The starting design is a 63-residue minibinder that lays its first two helices against a quinone reductase from Actinomycetes, mostly on the enzyme's loops.

Target: MTTIGIIIGSTRPGRNGEGVARWVRELAVAHAGDAADFELVDLLDYRLPLLDEPIPAARADGTQPHTRHWAERIAACDAFVIVTPEYNTTAPSSLTNAIDYLLREWAGKPVGYVGYGIYGAVMAIHKLRAQAGVLRMADIGPQVALTLAEDFVNFSEFRPREFQAGRLRELLDELLAWERALVSLRTEAGAAS

Starting binder: GETILERHFRTVEENPEGAHEAYIVFFDDARHNLPAAQVRELRESMARRFPDDPEILDILEES

This is the structural model for those sequences.
């Protein structure tokens, strides 16, 4: 069964990202639960220090227990949805640090983005898309931008506008289509035809 | 027109029952993304509205 990791990019207590990620998972299960397992991947659970591997991931697998635990989680996912806020035009440092820990575990996998915040995290996601290219991931075109003013009732209750569900379904459909295409490349022996 | 901070202040004024949560949700993003003068104004508003609230005080001390 295909496994889609829904990464919760913020690690701060009381963060908005957990509620957004739960909405993503609920809609994904309702929309495509027969095609994939949708699993929350909460960075808080992995407690990654600032990157402490002495050898770059491009040259060797990590040796630290926290790196191996994180690597096993990412390796078990076939595709990703990253749920992220924006901090000064970029993603949270905890998220970029977690991404930087690994290389081969990301490669050949599609990724979609769900942003939230005052500006819908659009600049943070722009920067994450550039990083995805270096990681040899396929960042998919559809994106969800949730705003505090329009997708939260009275700036308090997360209640996304109805069209946001439609955008998320479009994102999920494209993510799964890309995953089907890319899994063929990952499972081949690497031999040219 | 109305800035996002002005809209937030109007919202909490018009919806006092939800003001506590509205400040927390908004501040979590705004402290990273709005100009310093607006963030300072928001912090002062939170402290004034909820002067003895432990959750608000903890949040304001973190930032």
């Amino acid at each position: 069964m295909t496994t889609i990791g829904i990464i919760i990019g913020s690690t701060r207590p009381g963060r908005n990202g957990e509620g957004v990620a739960r909405w993503v998972r609920e809609l994904a299960v309702a929309h495509a639960g027969d095609a994939a397992d949708f699993e929350l991947v909460d960075l808080l659970d992995y407690r990654l220090p600032l990157l402490d591997e002495p050898i770059p991931a491009a040259r060797a697998d990590g040796t630290q227990p926290h790196t191996r635990h994180w690597a096993e989680r990412i390796a078990a996912c076939d595709a990703f949805v990253i749920v992220t806020p924006e901090y000064n035009t970029t993603a949270p440092s905890s998220l970029t640090n977690a991404i930087d820990y690994l290389l081969r575990e990301w490669a050949g996998k599609p990724v979609g983005y769900v942003g939230y915040g005052i500006y819908g995290a659009v600049m943070a996601i722009h920067k994450l898309r550039a990083q995805a290219g270096v990681l040899r991931m396929a960042d998919i075109g559809p994106q969800v931008a949730l705003t505090l003013a329009e997708d939260f009732v009275n700036f308090s209750e997360f209640r996304p506008r109805e069209f946001q569900a439609g955008r998320l379904r479009e994102l999920l459909d494209e993510l799964l289509a890309w995953e089907r295409a890319l899994v063929s490349l990952r499972t081949e022996a690497g031999a040219a035809s | 027109g109305e800035t996002i901070l002005e809209r937030h202040f109007r919202t909490v004024e018009e919806n006092p029952e939800g003001a506590h949560e509205a400040y927390i949700v908004f501040f979590d993003d705004a402290r990273h993304n709005l100009p310093a003068a607006q963030v300072r104004e928001l912090r002062e508003s939170m402290a004034r509205r909820f002067p003895d609230d432990p959750e608000i005080l903890d949040i304001l001390e973190e930032s």

Binder residues Ile4, Arg7, His8, Thr11, Ala22, Val25 and Phe26 gather around the target's Phe155. Further along helix 2, the binder's Asp29 meets target Ile118, Asp28 pairs with target Arg12, and His32 and Asn33 hydrogen-bond to the backbone around target Asn88.

All structures and binding effects here are computed predictions, and none has been measured. Each trial swaps binder residues in the running best, initially the starting design.

## Trial 1: Positions 18, 25 and 59

Do glycine 18 to threonine, valine 25 to asparagine and isoleucine 59 to leucine improve recognition of the target? Gly18 grazes target Ser156, and Ile59 makes no steady contact. Val25 packs against target Phe152, Phe155 and Ser156, its backbone hydrogen-bonding to Asn16.

Yes, predicted recognition improves, and this becomes the running best. Asn25 hydrogen-bonds to target Asn16 and the Phe155 backbone, Thr18 only brushes the surface, and Leu59 stays clear. The binder's Arg7 and Asn15 gain packing, while His32 loses a hydrogen bond to target Arg12. An amide may suit the exposed loop backbone, but the three swaps share the credit.

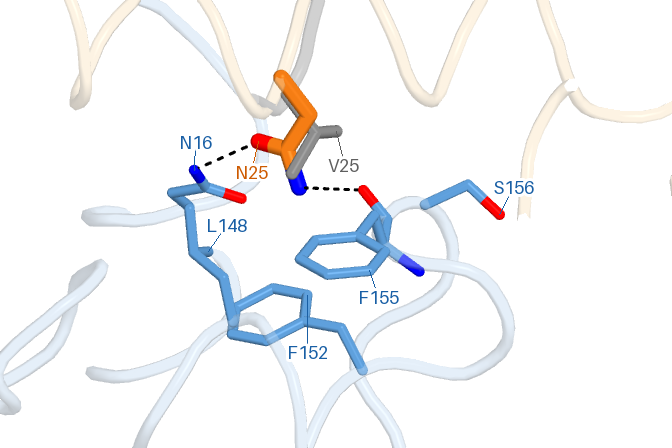
Valine 25 to asparagine near target Asn16, Phe155 and Ser156, with the old side chain gray, the new one orange and target residues blue. The close-ups each come from a single predicted structure, whose polar contacts are dashed; only those that persist from model to model count as bonds in the text.

## Trial 2: Position 32

Could histidine 32 to tyrosine cost the binder some grip? His32 rests on target Tyr87 and shares a backbone hydrogen bond with Asn88.

No, the modelled grip stays about the same, and the running best stands. Tyr32 keeps the packing but loses the hydrogen bond, while binder Glu62 gains a salt bridge to target Arg12. Either ring seems adequate here.

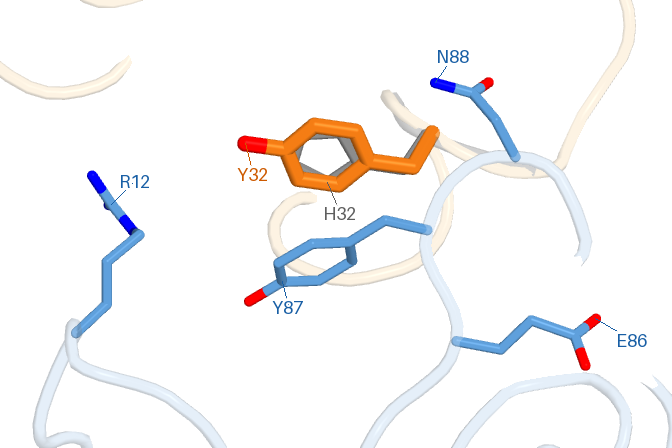
Histidine 32 to tyrosine beside target Tyr87 and Asn88.

## Trial 3: Positions 18, 21 and 30

Is binding better or worse with threonine 18 to histidine, glutamate 21 to tyrosine and alanine 30 to threonine? Thr18 skims target Asn154 and Ser156, Glu21 leans on Ser156, and Ala30 grazes Ile118.

Much worse, by prediction, and the binder cannot be placed reliably. Three larger side chains may crowd the interface, though none can be singled out.

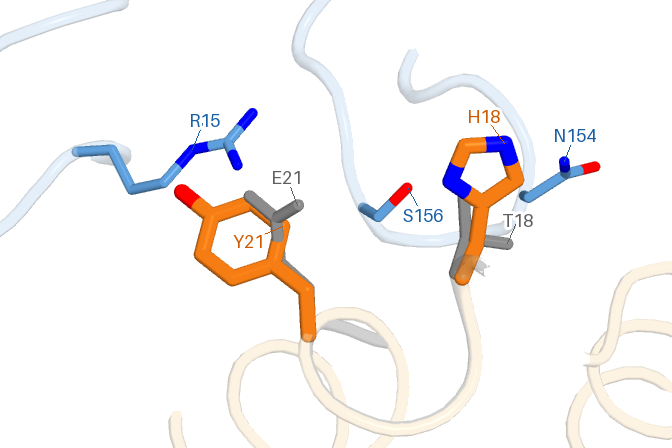
Glutamate 21 to tyrosine and threonine 18 to histidine, overlaid on the earlier pose near target Arg15, Asn154 and Ser156.

## Trial 4: Position 29

Any binding penalty from aspartate 29 to valine? Asp29 fits against target Gly117, Ile118 and Leu148 and hydrogen-bonds to the Ile118 backbone.

Yes, a large predicted penalty, with no dependable pose. Valine's side chain cannot accept a hydrogen bond, so it probably leaves that backbone without a partner.

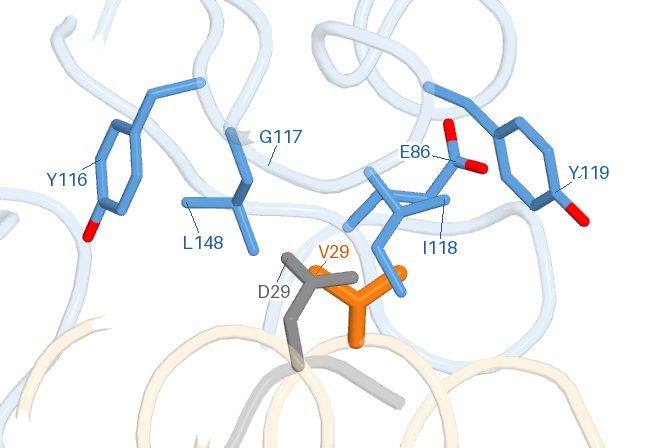
Aspartate 29 to valine, overlaid on the earlier pose near target Gly117, Ile118 and Leu148.

## Trial 5: Positions 18, 22 and 26

Do threonine 18 to lysine, alanine 22 to phenylalanine and phenylalanine 26 to leucine improve recognition? Thr18 lightly meets target Asn154 and Ser156, Ala22 sits against Phe155, and Phe26 touches Ile118 and Phe155.

No, computed recognition worsens sharply, and the binder's position becomes uncertain. A ring may not fit alanine's space, but the swaps are not separated here.

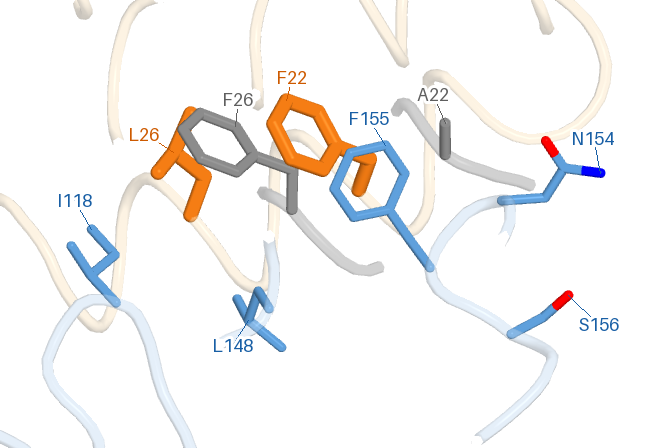
Phenylalanine 26 to leucine and alanine 22 to phenylalanine near target Ile118 and Phe155.

## Trial 6: Positions 15, 21 and 31

Could asparagine 15 to glutamine, glutamate 21 to leucine and arginine 31 to serine weaken the grip? Asn15 hydrogen-bonds to target Asn154, Glu21 touches Ser156, and Arg31 lies near the similarly charged Arg12.

Yes, the predicted grip loosens greatly, leaving no trustworthy pose. Any relief from charge repulsion is apparently outweighed, perhaps by disturbed polar contacts at binder positions 15 or 21.

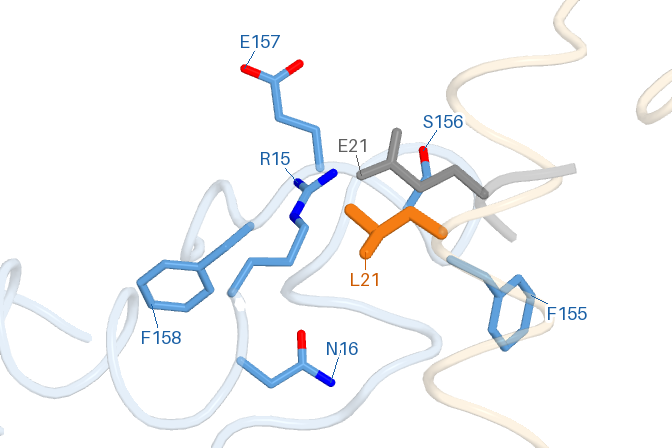
Glutamate 21 to leucine, overlaid on the earlier pose near target Arg15 and Ser156.

## Trial 7: Position 26

Does phenylalanine 26 to glutamate leave binding better or worse? Phe26 spans target Ile118 and Phe155.

Far worse in the model, which finds no convincing placement. Burying a charge between two hydrophobic side chains is probably too costly.

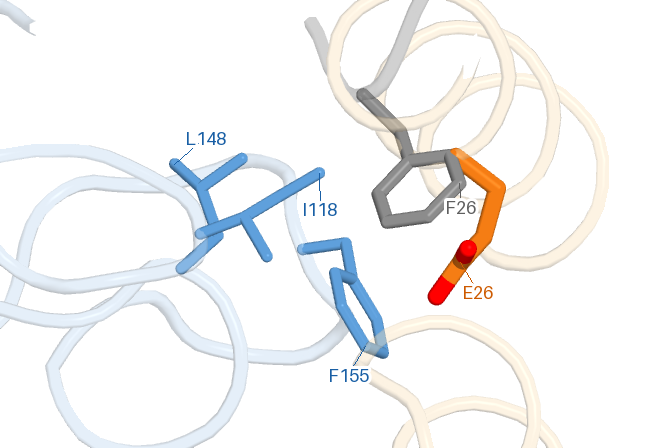
Phenylalanine 26 to glutamate, overlaid on the earlier pose near target Ile118, Leu148 and Phe155.

## Trial 8: Positions 8, 18 and 22

Any penalty from histidine 8 to methionine, threonine 18 to methionine and alanine 22 to tyrosine? His8 and Ala22 both contact target Phe155, while Thr18 brushes Asn154 and Ser156.

Yes, a heavy computed penalty, and the pose is unreliable. Bulk at binder position 22 is again a suspect, though either methionine could contribute.

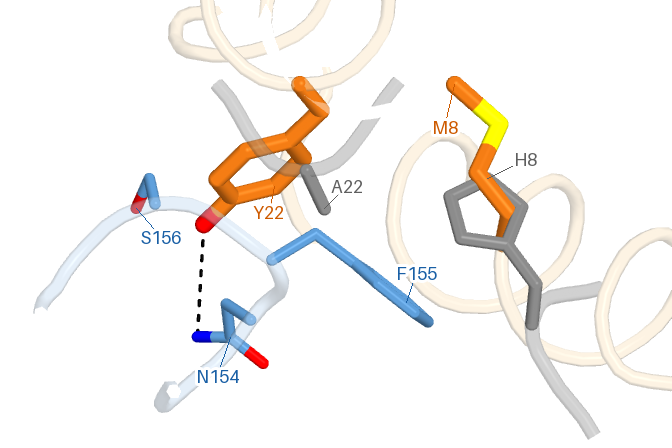
Alanine 22 to tyrosine and histidine 8 to methionine around target Phe155.

## Trial 9: Position 8

Does histidine 8 to phenylalanine improve recognition? His8 lies against target Phe155.

Yes, modelled recognition improves, making this the running best. Phe8 touches the same residue, and binder Glu62 gains a salt bridge to target Arg12. A nonpolar ring likely suits Phe155 better than histidine, which gives up favorable contact with water when buried.

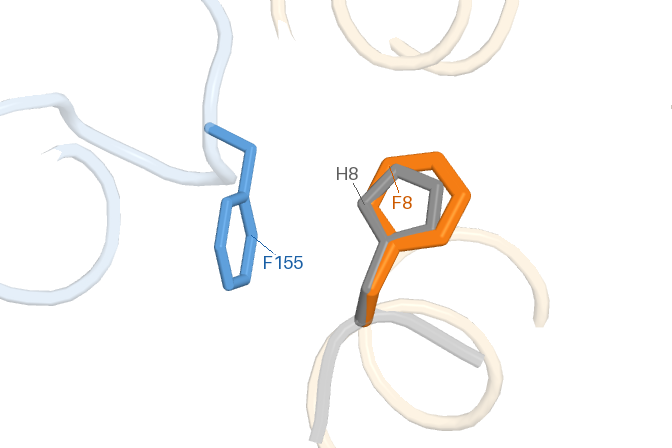
Histidine 8 to phenylalanine beside target Phe155.

## Trial 10: Position 22

Could alanine 22 to valine cost some grip? Ala22 nestles against target Phe155.

Yes, the expected grip loosens substantially. Val22 only grazes the target's loop. Binder Asn15 loses target Asn154, and binder Asn25 trades its hydrogen bond to the Ser156 backbone for one to Asn16, while binder Glu21 gains one to Ser156. The branched side chain probably nudges the loop out of alignment.

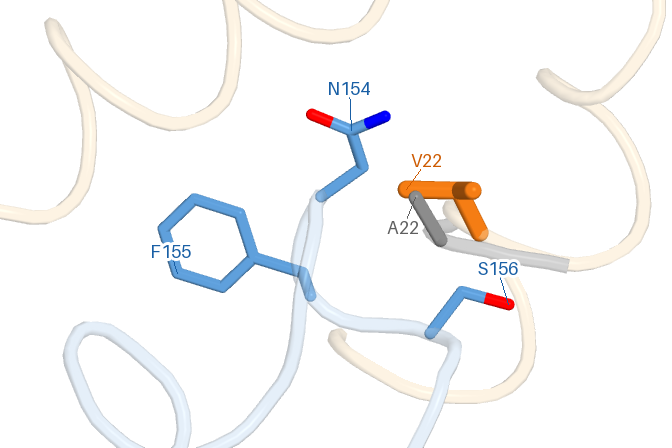
Alanine 22 to valine near target Asn154, Phe155 and Ser156.

## Trial 11: Position 22

Is binding better or worse with alanine 22 to glycine? This removes the methyl group touching target Phe155.

Neither; predicted binding is about equal, so alanine stays. Gly22 makes only faint contact, and binder Thr18 gains a hydrogen bond to target Asn154. Being small seems to matter more here than packing.

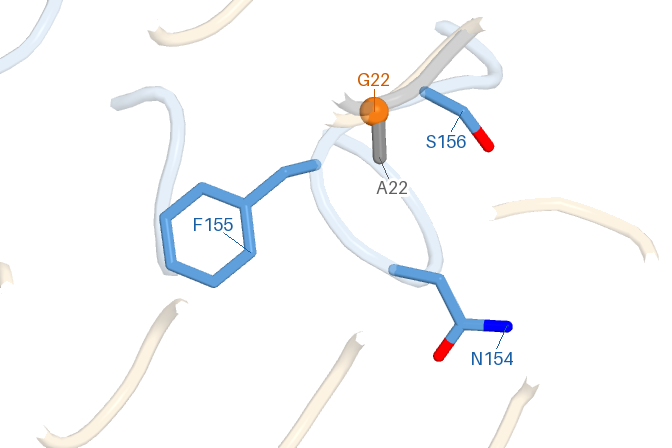
Alanine 22 to glycine near target Asn154, Phe155 and Ser156.

## Trial 12: Position 26

Any penalty from phenylalanine 26 to tyrosine? The existing ring packs against target Ile118 and Phe155.

Yes, a predicted penalty, though milder than glutamate's. Tyr26 keeps both partners, so the contacts do not explain it. Its hydroxyl may sit poorly in these hydrophobic surroundings.

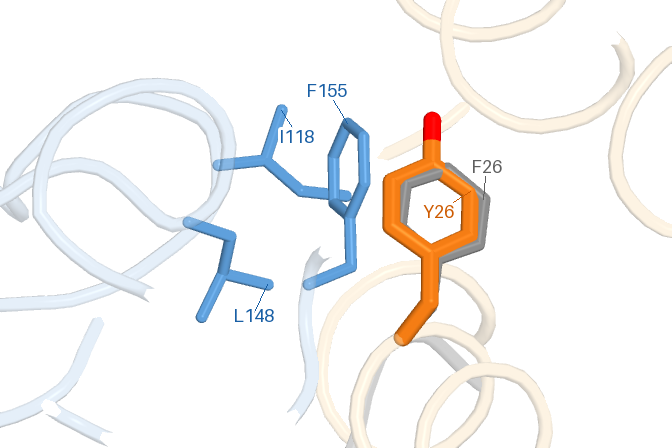
Phenylalanine 26 to tyrosine near target Ile118, Leu148 and Phe155.

## Trial 13: Positions 30, 33 and 34

Do alanine 30 to isoleucine, asparagine 33 to serine and leucine 34 to aspartate improve recognition? Ala30 grazes target Ile118, and Leu34 packs against it. Asn33 hydrogen-bonds to the target's Glu86 and Asn88 backbones and touches Tyr119.

No, computed recognition falls steeply. Ile30 reaches target Ile118, but Asp34 leaves it, and Ser33 holds only Asn88, through its own backbone. Binder Glu62 also loses its salt bridge. Together these losses plausibly outweigh the added packing.

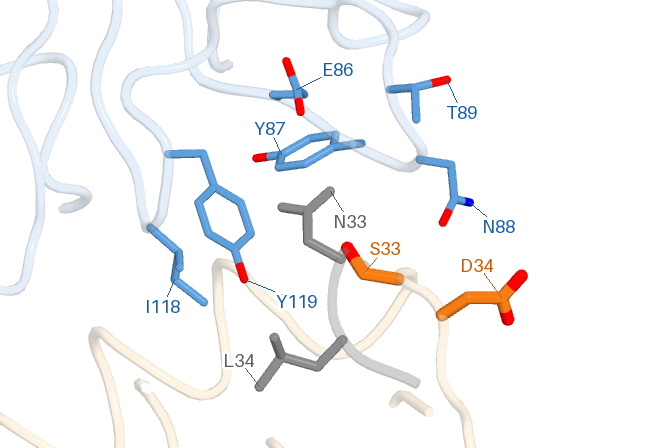
Asparagine 33 to serine and leucine 34 to aspartate near target Glu86, Asn88, Ile118 and Tyr119.

## Trial 14: Positions 21, 30 and 31

Could glutamate 21 to arginine, alanine 30 to methionine and arginine 31 to methionine weaken the grip? Glu21 rests on target Ser156, Ala30 skims Ile118, and Arg31 sits near Arg12.

Yes, the modelled grip is far looser. Arg21 still touches target Ser156, Met30 packs against Ile118, and Met31 has no steady partner. Binder Asp29 loses its hydrogen bond to target Ile118, and binder Asn33 leaves Tyr119. Bulk at 30 may displace them, or Arg21 may repel target Arg15.

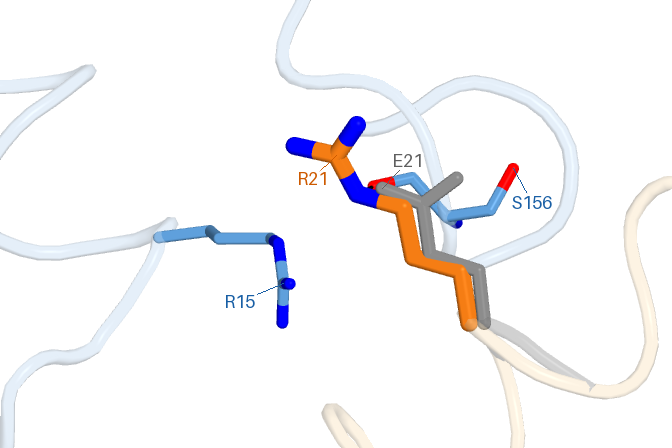
Glutamate 21 to arginine near target Arg15 and Ser156.

## Trial 15: Position 26

Does phenylalanine 26 to leucine alone leave binding better or worse? Phe26 bridges target Ile118 and Phe155.

Neither; expected binding is about equal, and phenylalanine stays. Leu26 keeps both contacts, and binder Glu21 gains a hydrogen bond to target Ser156. The site apparently needs hydrophobicity more than aromaticity, which points to the other swaps in trial 5.

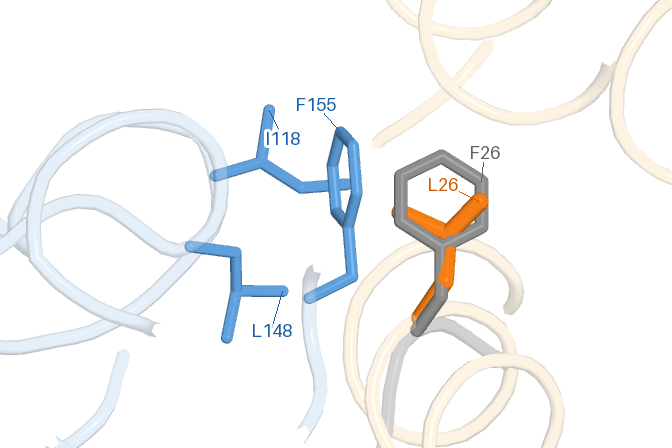
Phenylalanine 26 to leucine near target Ile118, Leu148 and Phe155.

## Trial 16: Position 8

Any penalty from phenylalanine 8 to arginine? Phe8 presses against target Phe155.

Yes, a severe predicted penalty, with no reliable placement. A long, charged side chain probably disrupts the nonpolar cluster around that ring.

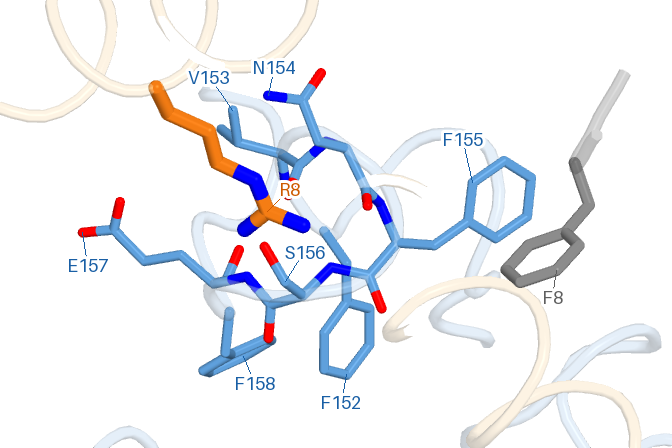
Phenylalanine 8 to arginine, overlaid on the earlier pose near target Phe155.

## Trial 17: Positions 22, 32 and 38

Do alanine 22 to phenylalanine, histidine 32 to tyrosine and glutamine 38 to lysine improve recognition? Ala22 touches target Phe155, His32 engages Tyr87 and Asn88, and Gln38 has no steady contact.

No, predicted recognition is much poorer. Tyr32 keeps histidine's contacts, and Lys38 stays clear. Phe22 meets target Asn154 instead of Phe155, while binder Asn15 and Asn25 lose the same hydrogen bonds as with Val22. Crowding at 22 is the likeliest cause, though it is not isolated.

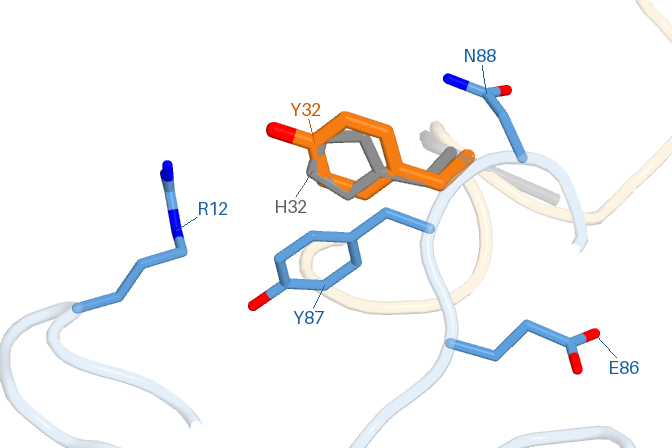
Histidine 32 to tyrosine beside target Tyr87 and Asn88.

## Trial 18: Positions 15, 26 and 33

Could asparagine 15 to glutamine, phenylalanine 26 to tyrosine and asparagine 33 to phenylalanine cost some grip? Asn15 hydrogen-bonds to target Asn154, Phe26 contacts Ile118 and Phe155, and Asn33 bonds to the Glu86 and Asn88 backbones.

Yes, the computed grip loosens greatly. Gln15 and Phe33 pack without those hydrogen bonds, while Tyr26 keeps its partners. Binder His32 loses its bond to target Asn88, and binder Leu34 leaves Ile118. Tyr26 is unfavorable alone, and the missing hydrogen bonds probably deepen the loss.

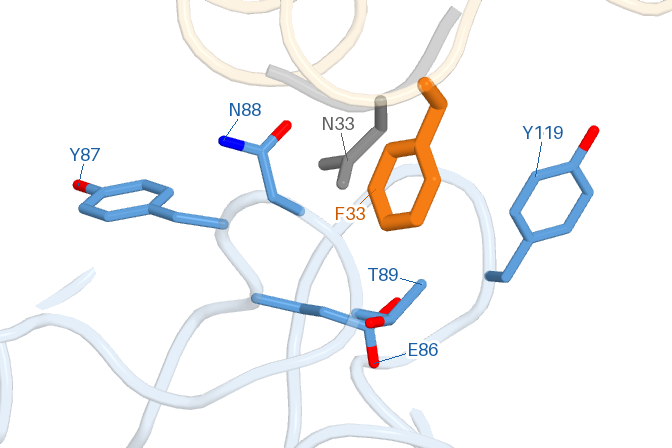
Asparagine 33 to phenylalanine near target Glu86, Asn88 and Tyr119.

## What the target wants

The overall best design comes from trial 9 and is predicted to bind far better than the start, with a confidently modelled interface. It carries glycine 18 to threonine, valine 25 to asparagine, isoleucine 59 to leucine and histidine 8 to phenylalanine.

Final binder: GETILERFFRTVEENPETAHEAYINFFDDARHNLPAAQVRELRESMARRFPDDPEILDLLEES

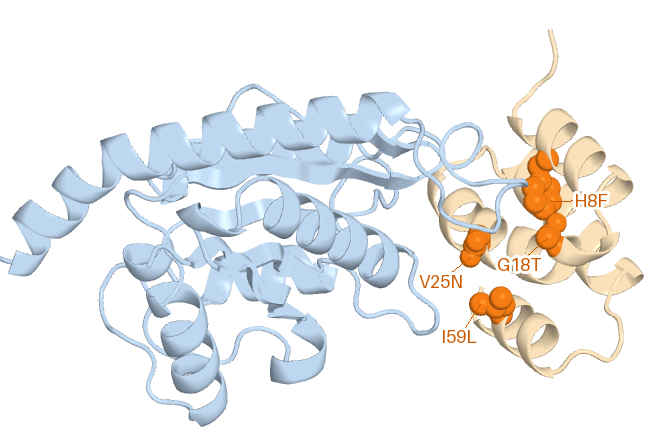
The final complex, with the target pale blue, the binder pale orange and side chains that differ from the start as orange spheres.

The predictions favor a snug, nonpolar enclosure for target Phe155 and Ile118: phenylalanine at binder position 8, phenylalanine or leucine at 26, and alanine or glycine at 22.

Around it, they favor short polar side chains that hydrogen-bond to the target's loops. Binder Asp29, holding the Ile118 backbone, has the most direct support. Binder Asn15 reaches target Asn154, Asn25 the Phe155 and Ser156 backbones, and Asn33 the Glu86 and Asn88 backbones, though these three change only alongside other swaps. Position 32 accepts histidine or tyrosine. The salt bridges from binder Arg7 to target Glu150, and from binder Asp28 and Glu62 to target Arg12, are not directly tested.

The predictions argue against arginine at binder position 8, anything larger than alanine at 22, a charge or hydroxyl at 26, and a hydrophobic replacement for Asp29 that gives up its hydrogen bond.